Scientist: The target is cytidine deaminase from Physalacriaceae, with this sequence: MSLSSAERDNLIRAAFEAKDKAYSRYSHFPVGAALLAQDGAIVQGCSVDNVSYVDTICAERVAIVKAVSDGITNFRALAITSNLFSAISPCGLCRQVLHEFCDPHMPILLIPSDYPSSDVKETTLGGLFPS

The starting minibinder is: GFYEYYAEQALEEGEEPAVIIFVIMEAYRDGKISVDELFRAMKIVADRELEYISAYELALIYGFQKDDLSEEEYKELLKIFENSPYYEQILAQQ

Backbone model:
């Protein structure tokens, strides 16, 4: 499944908007994510720190849980951004949650904080795991 | 100690490295282990599976412990993860 330029731009914008809402009291590291559903809906998630480290929820997991709670289980793309000038990958737990719902060939846009000055790194879910 | 053993066993069983580190960090915050045991247990995980700790997870480890450690102890924590591909970038955010 390919993204139109408008879909891509909207998804990237949504990820940055989500990052601005992150609860980053403990990590000082806001992360934003946006999922593109099969029907074109965009579901945002932001990272949510917790005083208990184990209860912390990464941005892409928030987006997945929110989407599934609304009955959305088929996704065309994921965008992730942070405050780093380089692209970051999902955390290990989020990779497992993503594997449950997402095609391993689904594009994942890893967006540097200074986009558009730096280009988006595009990968797939299957391409995120180091070997 | 118990948490060094826990770390070794959990890694052998395929548990996610960051989850193991978070359990060890909670044990320290709960007063169950000394700072020395915290660092020894964290080092077991970092030495075996450092590449599987994401930028966000590293930021959590540093952010939480910054409030819980002396300045000297925090410098020792930084050394445990200094070979992470995210080390410099996360340090700049702290």
């Amino acid at each position: 499944m390919s993204l139109s330029s408008a879909e891509r731009d909207n998804l990237i914008r949504a990820a940055f908007e989500a990052k601005d809402k992150a609860y980053s009291r403990y990590s000082h590291f806001p992360v934003g994510a946006a999922l593109l559903a099969q029907d074109g809906a965009i579901v945002q998630g932001c990272s949510v720190d917790n005083v208990s480290y184990v209860d912390t929820i990464c941005a892409e997991r928030v987006a997945i849980v929110k989407a599934v709670s609304d009955g959305i289980t088929n996704f065309r793309a994921l965008a992730i951004t942070s405050n780093l000038f380089s692209a970051i990958s999902p955390c290990g737990l989020c990779r497992q949650v993503l594997h449950e719902f997402c095609d391993p060939h689904m594009p994942i846009l890893l967006i540097p904080s200074d986009y558009p000055s730096s280009d988006v790194k595009e990968t797939t879910l299957g391409g995120l795991f180091p070997s | 100690g118990f948490y060094e053993y826990y770390a070794e066993q959990a890694l052998e069983e395929g548990e996610e490295p960051a989850v193991i580190i978070f359990v060890i960090m909670e044990a320290y915050r709960d007063g169950k282990i000394s700072v020395d045991e915290l660092f020894r247990a964290m080092k077991i995980v970092a030495d075996r599976e450092l590449e599987y700790i994401s930028a966000y997870e590293l930021a959590l480890i540093y952010g939480f412990q910054k409030d819980d450690l002396s300045e000297e102890e925090y410098k020792e924590l930084l050394k445990i993860f200094e070979n992470s591909p995210y080390y410099e970038q996360i340090l700049a955010q702290q």

Colleague: Every structure and outcome here is a computed prediction, untested by experiment.

Scientist: The first design puts arginine in place of Ala55, a binder helix residue that rests against the target's Phe29 and Ile88. What happens?

Colleague: It is predicted to bind far more weakly, and no reliable pose emerges. Alanine's methyl group probably fits a tight, nonpolar spot with little room for a long, charged side chain. The starting design remains the incumbent, the best so far.

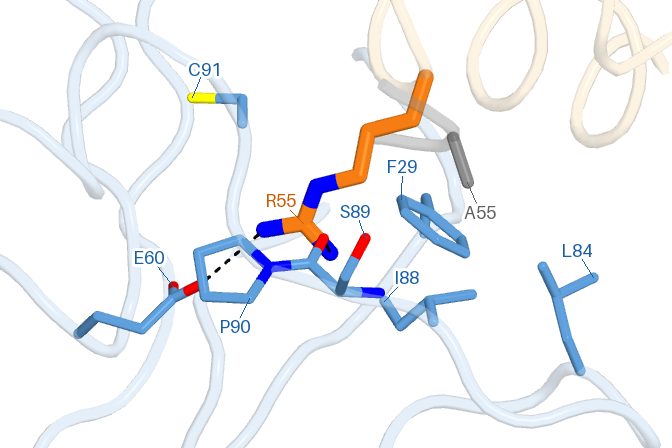
Arginine (orange) in place of Ala55 (gray), with target residues including Phe29, Ile88 and Ser89 in blue. Here and below, any dashes link polar atoms that lie close in one sampled model; some don't hold up in repeat predictions, and the text doesn't count them.

Scientist: What about isoleucine in place of Leu11, in the binder's first helix? The leucine has no consistent contact with the target.

Colleague: Computed binding goes up, and this becomes the incumbent. Ile11 stays clear of the target too, but other contacts change. The binder's Ala18 now meets target Leu93, its Arg29 hydrogen-bonds to target Tyr53, and its Glu57 bonds to the Leu93 backbone, while its Tyr52 leaves target Pro130. The branched isoleucine may subtly alter how the helices sit together.

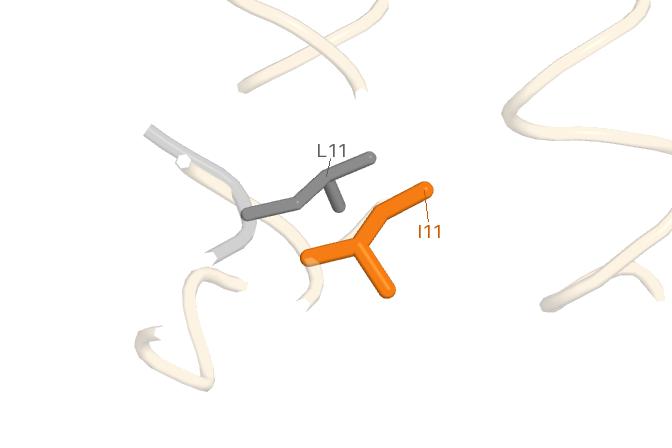
Isoleucine in place of Leu11, with no target residue near enough to draw.

Scientist: In the binder's second helix, Glu26 only grazes the target's Tyr53. How does aspartate in place of Glu26 fare?

Colleague: It is expected to be a much weaker binder, with no dependable placement on the target. The charge is the same, but aspartate is shorter and less suited to helices. Either could matter, since so faint a contact hardly explains the drop.

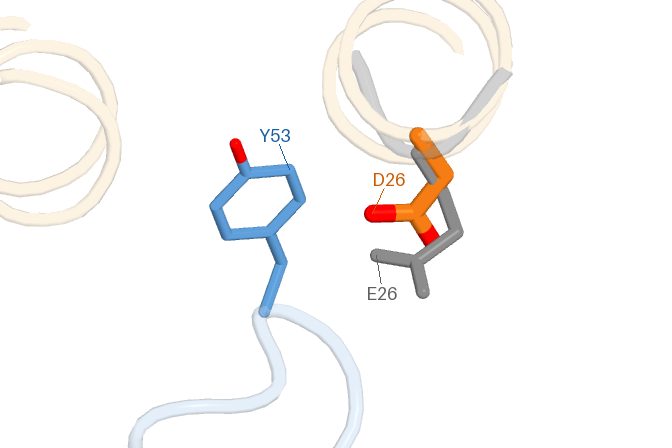
Aspartate in place of Glu26, overlaid on the incumbent's pose beside target Tyr53.

Scientist: On that same helix, Phe22 lies against the target's Tyr53 and Leu93. Suppose we have tyrosine in place of Phe22?

Colleague: Computed binding falls sharply. Tyr22 touches target Tyr53 and Val54, and the binder's Leu60 also reaches Tyr53. However, the binder's Ala18 loses target Leu93, its Met25 loses Tyr53, and its Arg29 loses a hydrogen bond to the target's Val51 backbone. The added hydroxyl may sit poorly in this largely nonpolar patch and unsettle its neighbours. Phenylalanine stays.

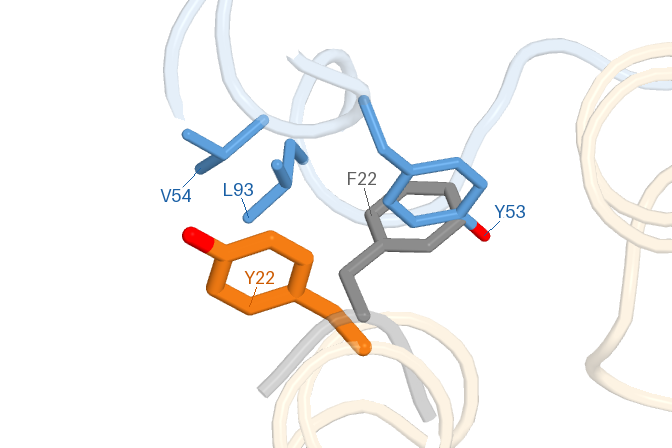
Tyrosine in place of Phe22, with target Tyr53, Val54 and Leu93.

Scientist: And tyrosine in place of Phe64? That ring, in the binder's fourth helix, contacts the target's Tyr26, Val51 and Tyr53.

Colleague: Predicted binding is about the same, so the incumbent stands. Tyr64 keeps those contacts and adds hydrogen bonds to target Thr56 and the Asn50 backbone. A hydroxyl gives up bonds to water when it enters an interface, so the new bonds may only repay that cost.

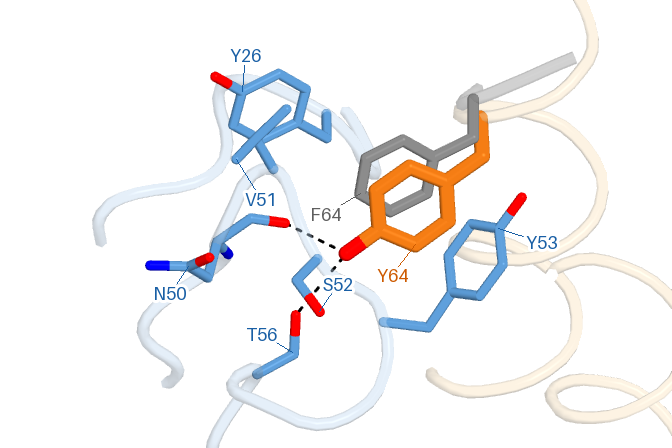
Tyrosine in place of Phe64, with target Tyr26, Asn50, Val51, Tyr53 and Thr56.

Scientist: Back at the binder ring that touches target Tyr53 and Leu93, what does tryptophan in place of Phe22 do?

Colleague: That design is predicted to bind more weakly, though the drop is smaller than with tyrosine. Trp22 lies against target Tyr53 and Val54, and the binder's Arg29 loses both its packing and its hydrogen bond with Tyr53. Both replacements add bulk and a polar group, so the site seems to prefer a plain phenyl ring.

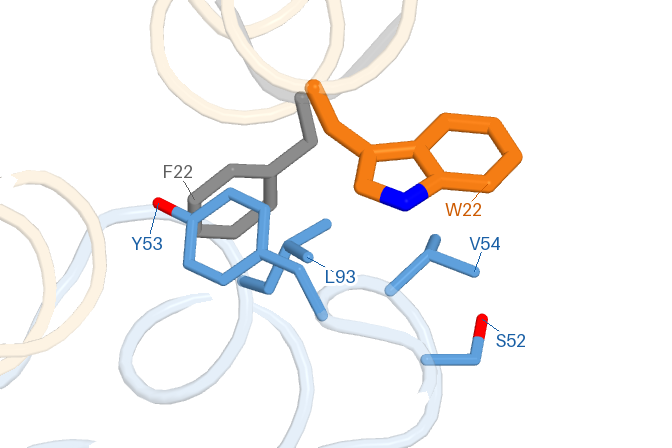
Tryptophan in place of Phe22, with target Ser52, Tyr53, Val54 and Leu93.

Scientist: A turn earlier in that helix, Val19 just brushes the target's Leu93. What comes of tyrosine in place of Val19?

Colleague: This design is predicted to bind more tightly and takes over as the incumbent. Tyr19 settles against target Val54, and the binder's Glu16 picks up contact with target Leu93. The longer side chain probably covers nonpolar surface that valine cannot reach.

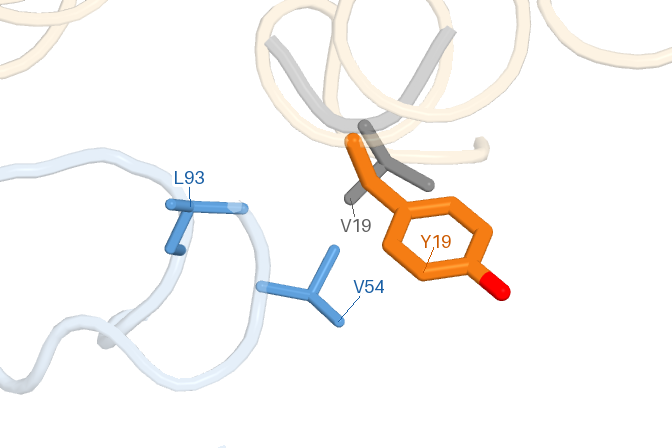
Tyrosine in place of Val19, with target Val54 and Leu93.

Scientist: In the binder's sixth helix, Tyr86 leans on the target's Ile88. What about glutamate in place of Tyr86?

Colleague: Computed binding goes down steeply, and the pose becomes uncertain. A charged carboxylate is probably a poor substitute for an aromatic ring beside a hydrocarbon side chain. The tyrosine is kept.

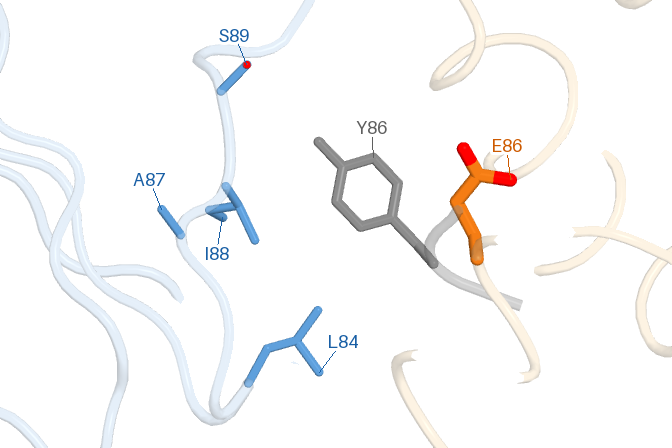
Glutamate in place of Tyr86, overlaid on the incumbent's pose near target Leu84 and Ile88.

Scientist: The binder's Tyr56 nestles among target Phe29, Val31, Ser47, Thr56 and Cys58, and hydrogen-bonds to Asp49. How does asparagine in place of Tyr56 do?

Colleague: It is expected to be a far weaker binder, and no trustworthy complex is predicted. Asparagine can form hydrogen bonds, but it is probably too short to reach Asp49 and too small and polar to fill the pocket.

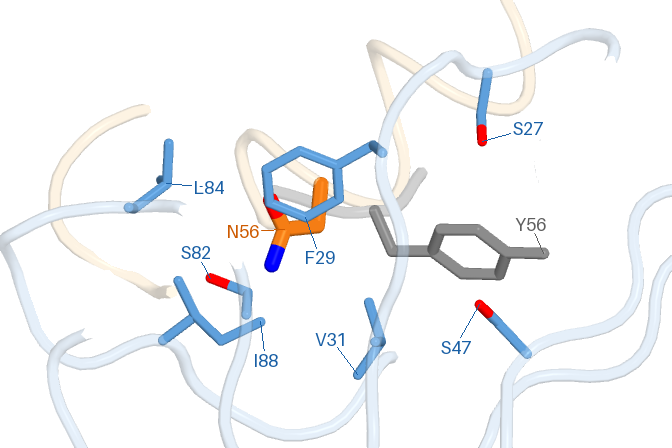
Asparagine in place of Tyr56, overlaid on the incumbent's pose with target Phe29, Val31 and Ser47.

Scientist: In the incumbent, Glu26 now rests against the target's Tyr53. What happens with tyrosine in place of Glu26?

Colleague: Computed binding goes down, so glutamate stays. Tyr26 touches target Val54 as well as Tyr53, so the contacts do not explain the loss. Given the aspartate result, this position may prefer a long, flexible side chain to a short or rigid one.

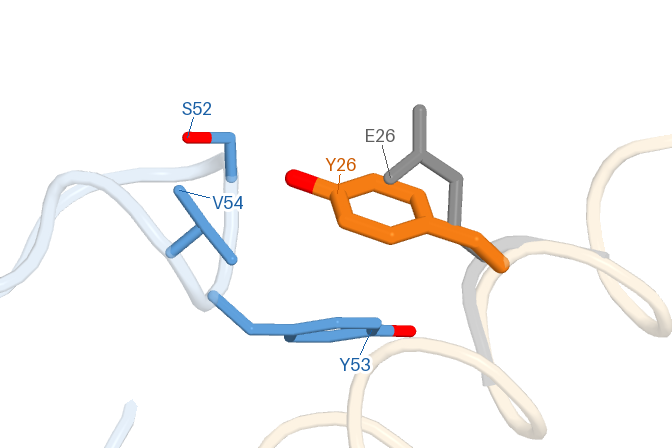
Tyrosine in place of Glu26, with target Ser52, Tyr53 and Val54.

Scientist: What about glutamate in place of Gln9, a residue in the binder's first helix with no lasting target contact?

Colleague: Predicted binding hardly changes, and the edit is not kept. Glu9 makes no steady contact either, and the added charge is probably tolerated because it lies outside the interface. The binder's Tyr86 loses touch with target Ile88 at no evident cost.

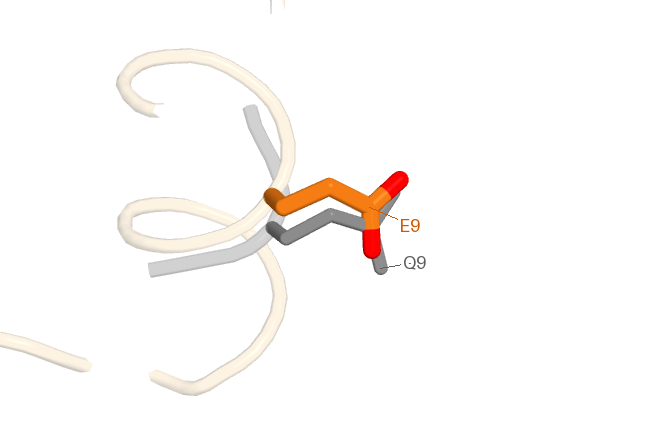
Glutamate in place of Gln9, with no target residue close enough to show.

Scientist: Take lysine in place of Tyr56, the binder residue that sits among target Phe29, Val31, Ser47, Thr56 and Cys58 and bonds to Asp49. What is the result?

Colleague: It is predicted to bind much more weakly, without a convincing pose. Lysine could in principle pair with Asp49, but it lacks a broad, flat face, and its charge is costly to bury. Together with asparagine, it suggests that the pocket needs the ring as well as a hydrogen-bond donor.

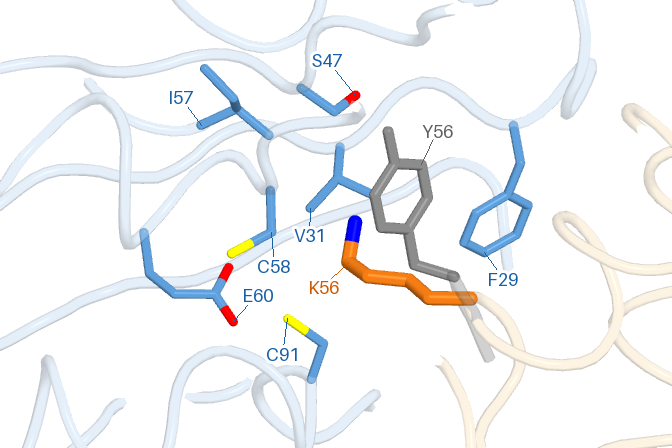
Lysine in place of Tyr56, overlaid on the incumbent's pose with target Phe29, Val31, Cys58 and Glu60.

Scientist: And arginine in place of Glu26, where the binder's glutamate lies against target Tyr53?

Colleague: This one is expected to be a stronger binder and becomes the incumbent. Arg26 keeps the contact with Tyr53. The binder's Asp68 gains a hydrogen bond to that tyrosine, while its Tyr86 leaves target Ile88. Arginine is long, flexible and comfortable in helices, which fits the pattern from aspartate and tyrosine. Its positive charge may also interact favorably with the aromatic ring.

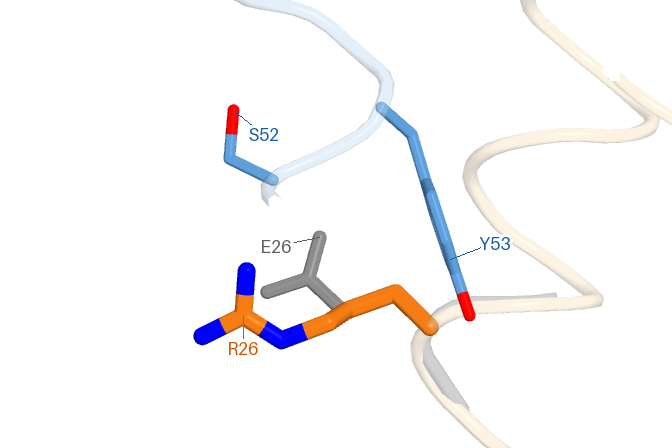
Arginine in place of Glu26, with target Ser52 and Tyr53.

Scientist: The binder's Ala55 still sits against target Phe29 and Ile88. What does serine in place of Ala55 give?

Colleague: Computed binding drops a long way, and the binder shifts position. Ser55 hydrogen-bonds to the target's Ser89 backbone and loses alanine's packing. The binder's Tyr56 now touches target Ile88 and bonds to the Ala59 backbone. Its Arg26 moves from target Tyr53 to Ser52, its Glu16 leaves target Gly92, and its Ser54 leaves target Cys91. With the arginine result, this suggests that position 55 needs to be both small and nonpolar.

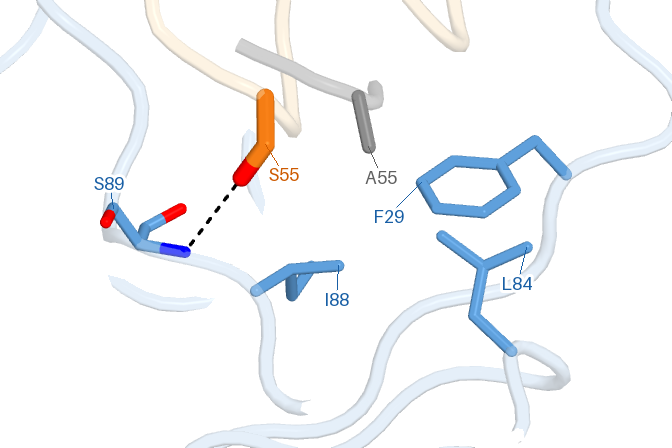
Serine in place of Ala55, with target Phe29, Leu84, Ile88 and Ser89.

Scientist: In this incumbent, the binder's Tyr86 contacts target Leu84. How does glutamate in place of Tyr86 fare in that setting?

Colleague: Again the design is predicted to bind far more weakly, with no reliable pose. Leucine, like isoleucine, offers a carboxylate nothing to pair with. Since the earlier Ile88 contact proved dispensable, the ring may also matter for supporting the binder's own fold.

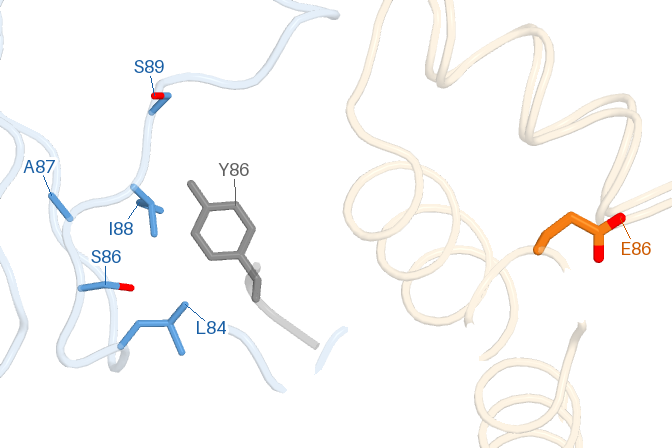
Glutamate in place of Tyr86, overlaid on the incumbent's pose near target Leu84, Ser86 and Ile88.

Scientist: Arg29, in the binder's second helix, lies along target Tyr53 and hydrogen-bonds to it and to the Val51 backbone. What about asparagine in place of Arg29?

Colleague: A much weaker binder is expected, so arginine stays. Asn29 still touches Tyr53 but makes neither hydrogen bond, probably for lack of reach. Further along, the binder's Tyr19 loses target Val54, and its Glu16 loses both its contact with target Leu93 and its salt bridge to Arg95. The arginine may hold this whole helix in position.

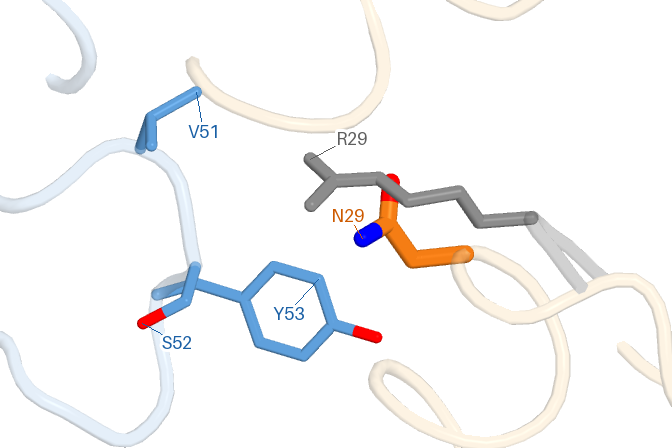
Asparagine in place of Arg29, with target Val51, Ser52 and Tyr53.

Scientist: Gln9 still has no regular contact with the target. What does glutamate in place of Gln9 do in the current incumbent?

Colleague: Computed binding is essentially unchanged, and glutamine is retained. Glu9 remains outside the interface. The binder's Gln93 gains contact with target Phe29, without apparent benefit.

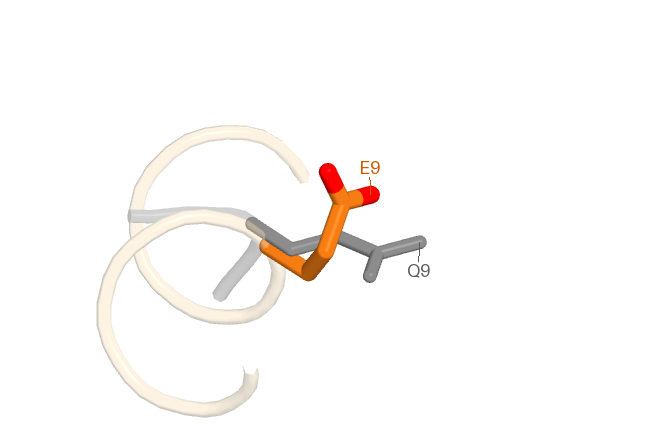
Glutamate in place of Gln9, with no target residue within drawing range.

Scientist: Which design comes out best overall?

Colleague: The one carrying isoleucine in place of Leu11, tyrosine in place of Val19 and arginine in place of Glu26. It is predicted to bind far more tightly than the starting design, and its interface is modelled with confidence. Its sequence is: GFYEYYAEQAIEEGEEPAYIIFVIMRAYRDGKISVDELFRAMKIVADRELEYISAYELALIYGFQKDDLSEEEYKELLKIFENSPYYEQILAQQ

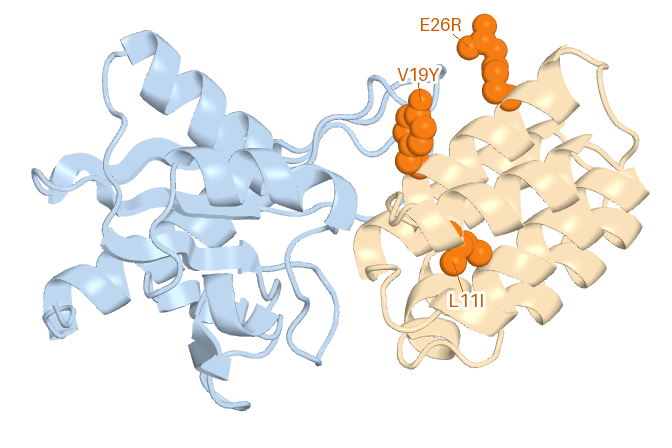
The final complex, with the target pale blue, the binder pale orange and side chains that differ from the start as orange spheres.

Scientist: So what does this target want from a binder?

Colleague: Around the target's Phe29, the predictions favor a small, nonpolar alanine at binder position 55 and a tyrosine at 56 that fills the pocket and bonds to target Asp49. They also prefer tyrosine to glutamate at binder position 86, beside target Leu84.

Around the target's Tyr53 and Val54, they favor tyrosine at binder position 19, phenylalanine at 22, and long arginines at 26 and 29, with Arg29 supplying hydrogen bonds. Position 64 accepts phenylalanine or tyrosine. The binder's Glu16 and Glu57 hold the target stretch from Cys91 to Arg95, though no edit tests them directly. Outside the interface, isoleucine is favored at position 11.

The predictions argue against bulk or polarity at 55, removing the ring at 56 or 86, enlarging the ring at 22, short side chains at 26 or 29, and tyrosine at 26. An extra contact or hydrogen bond does not by itself improve predicted binding, so an edit is best judged together with what happens to its neighbours.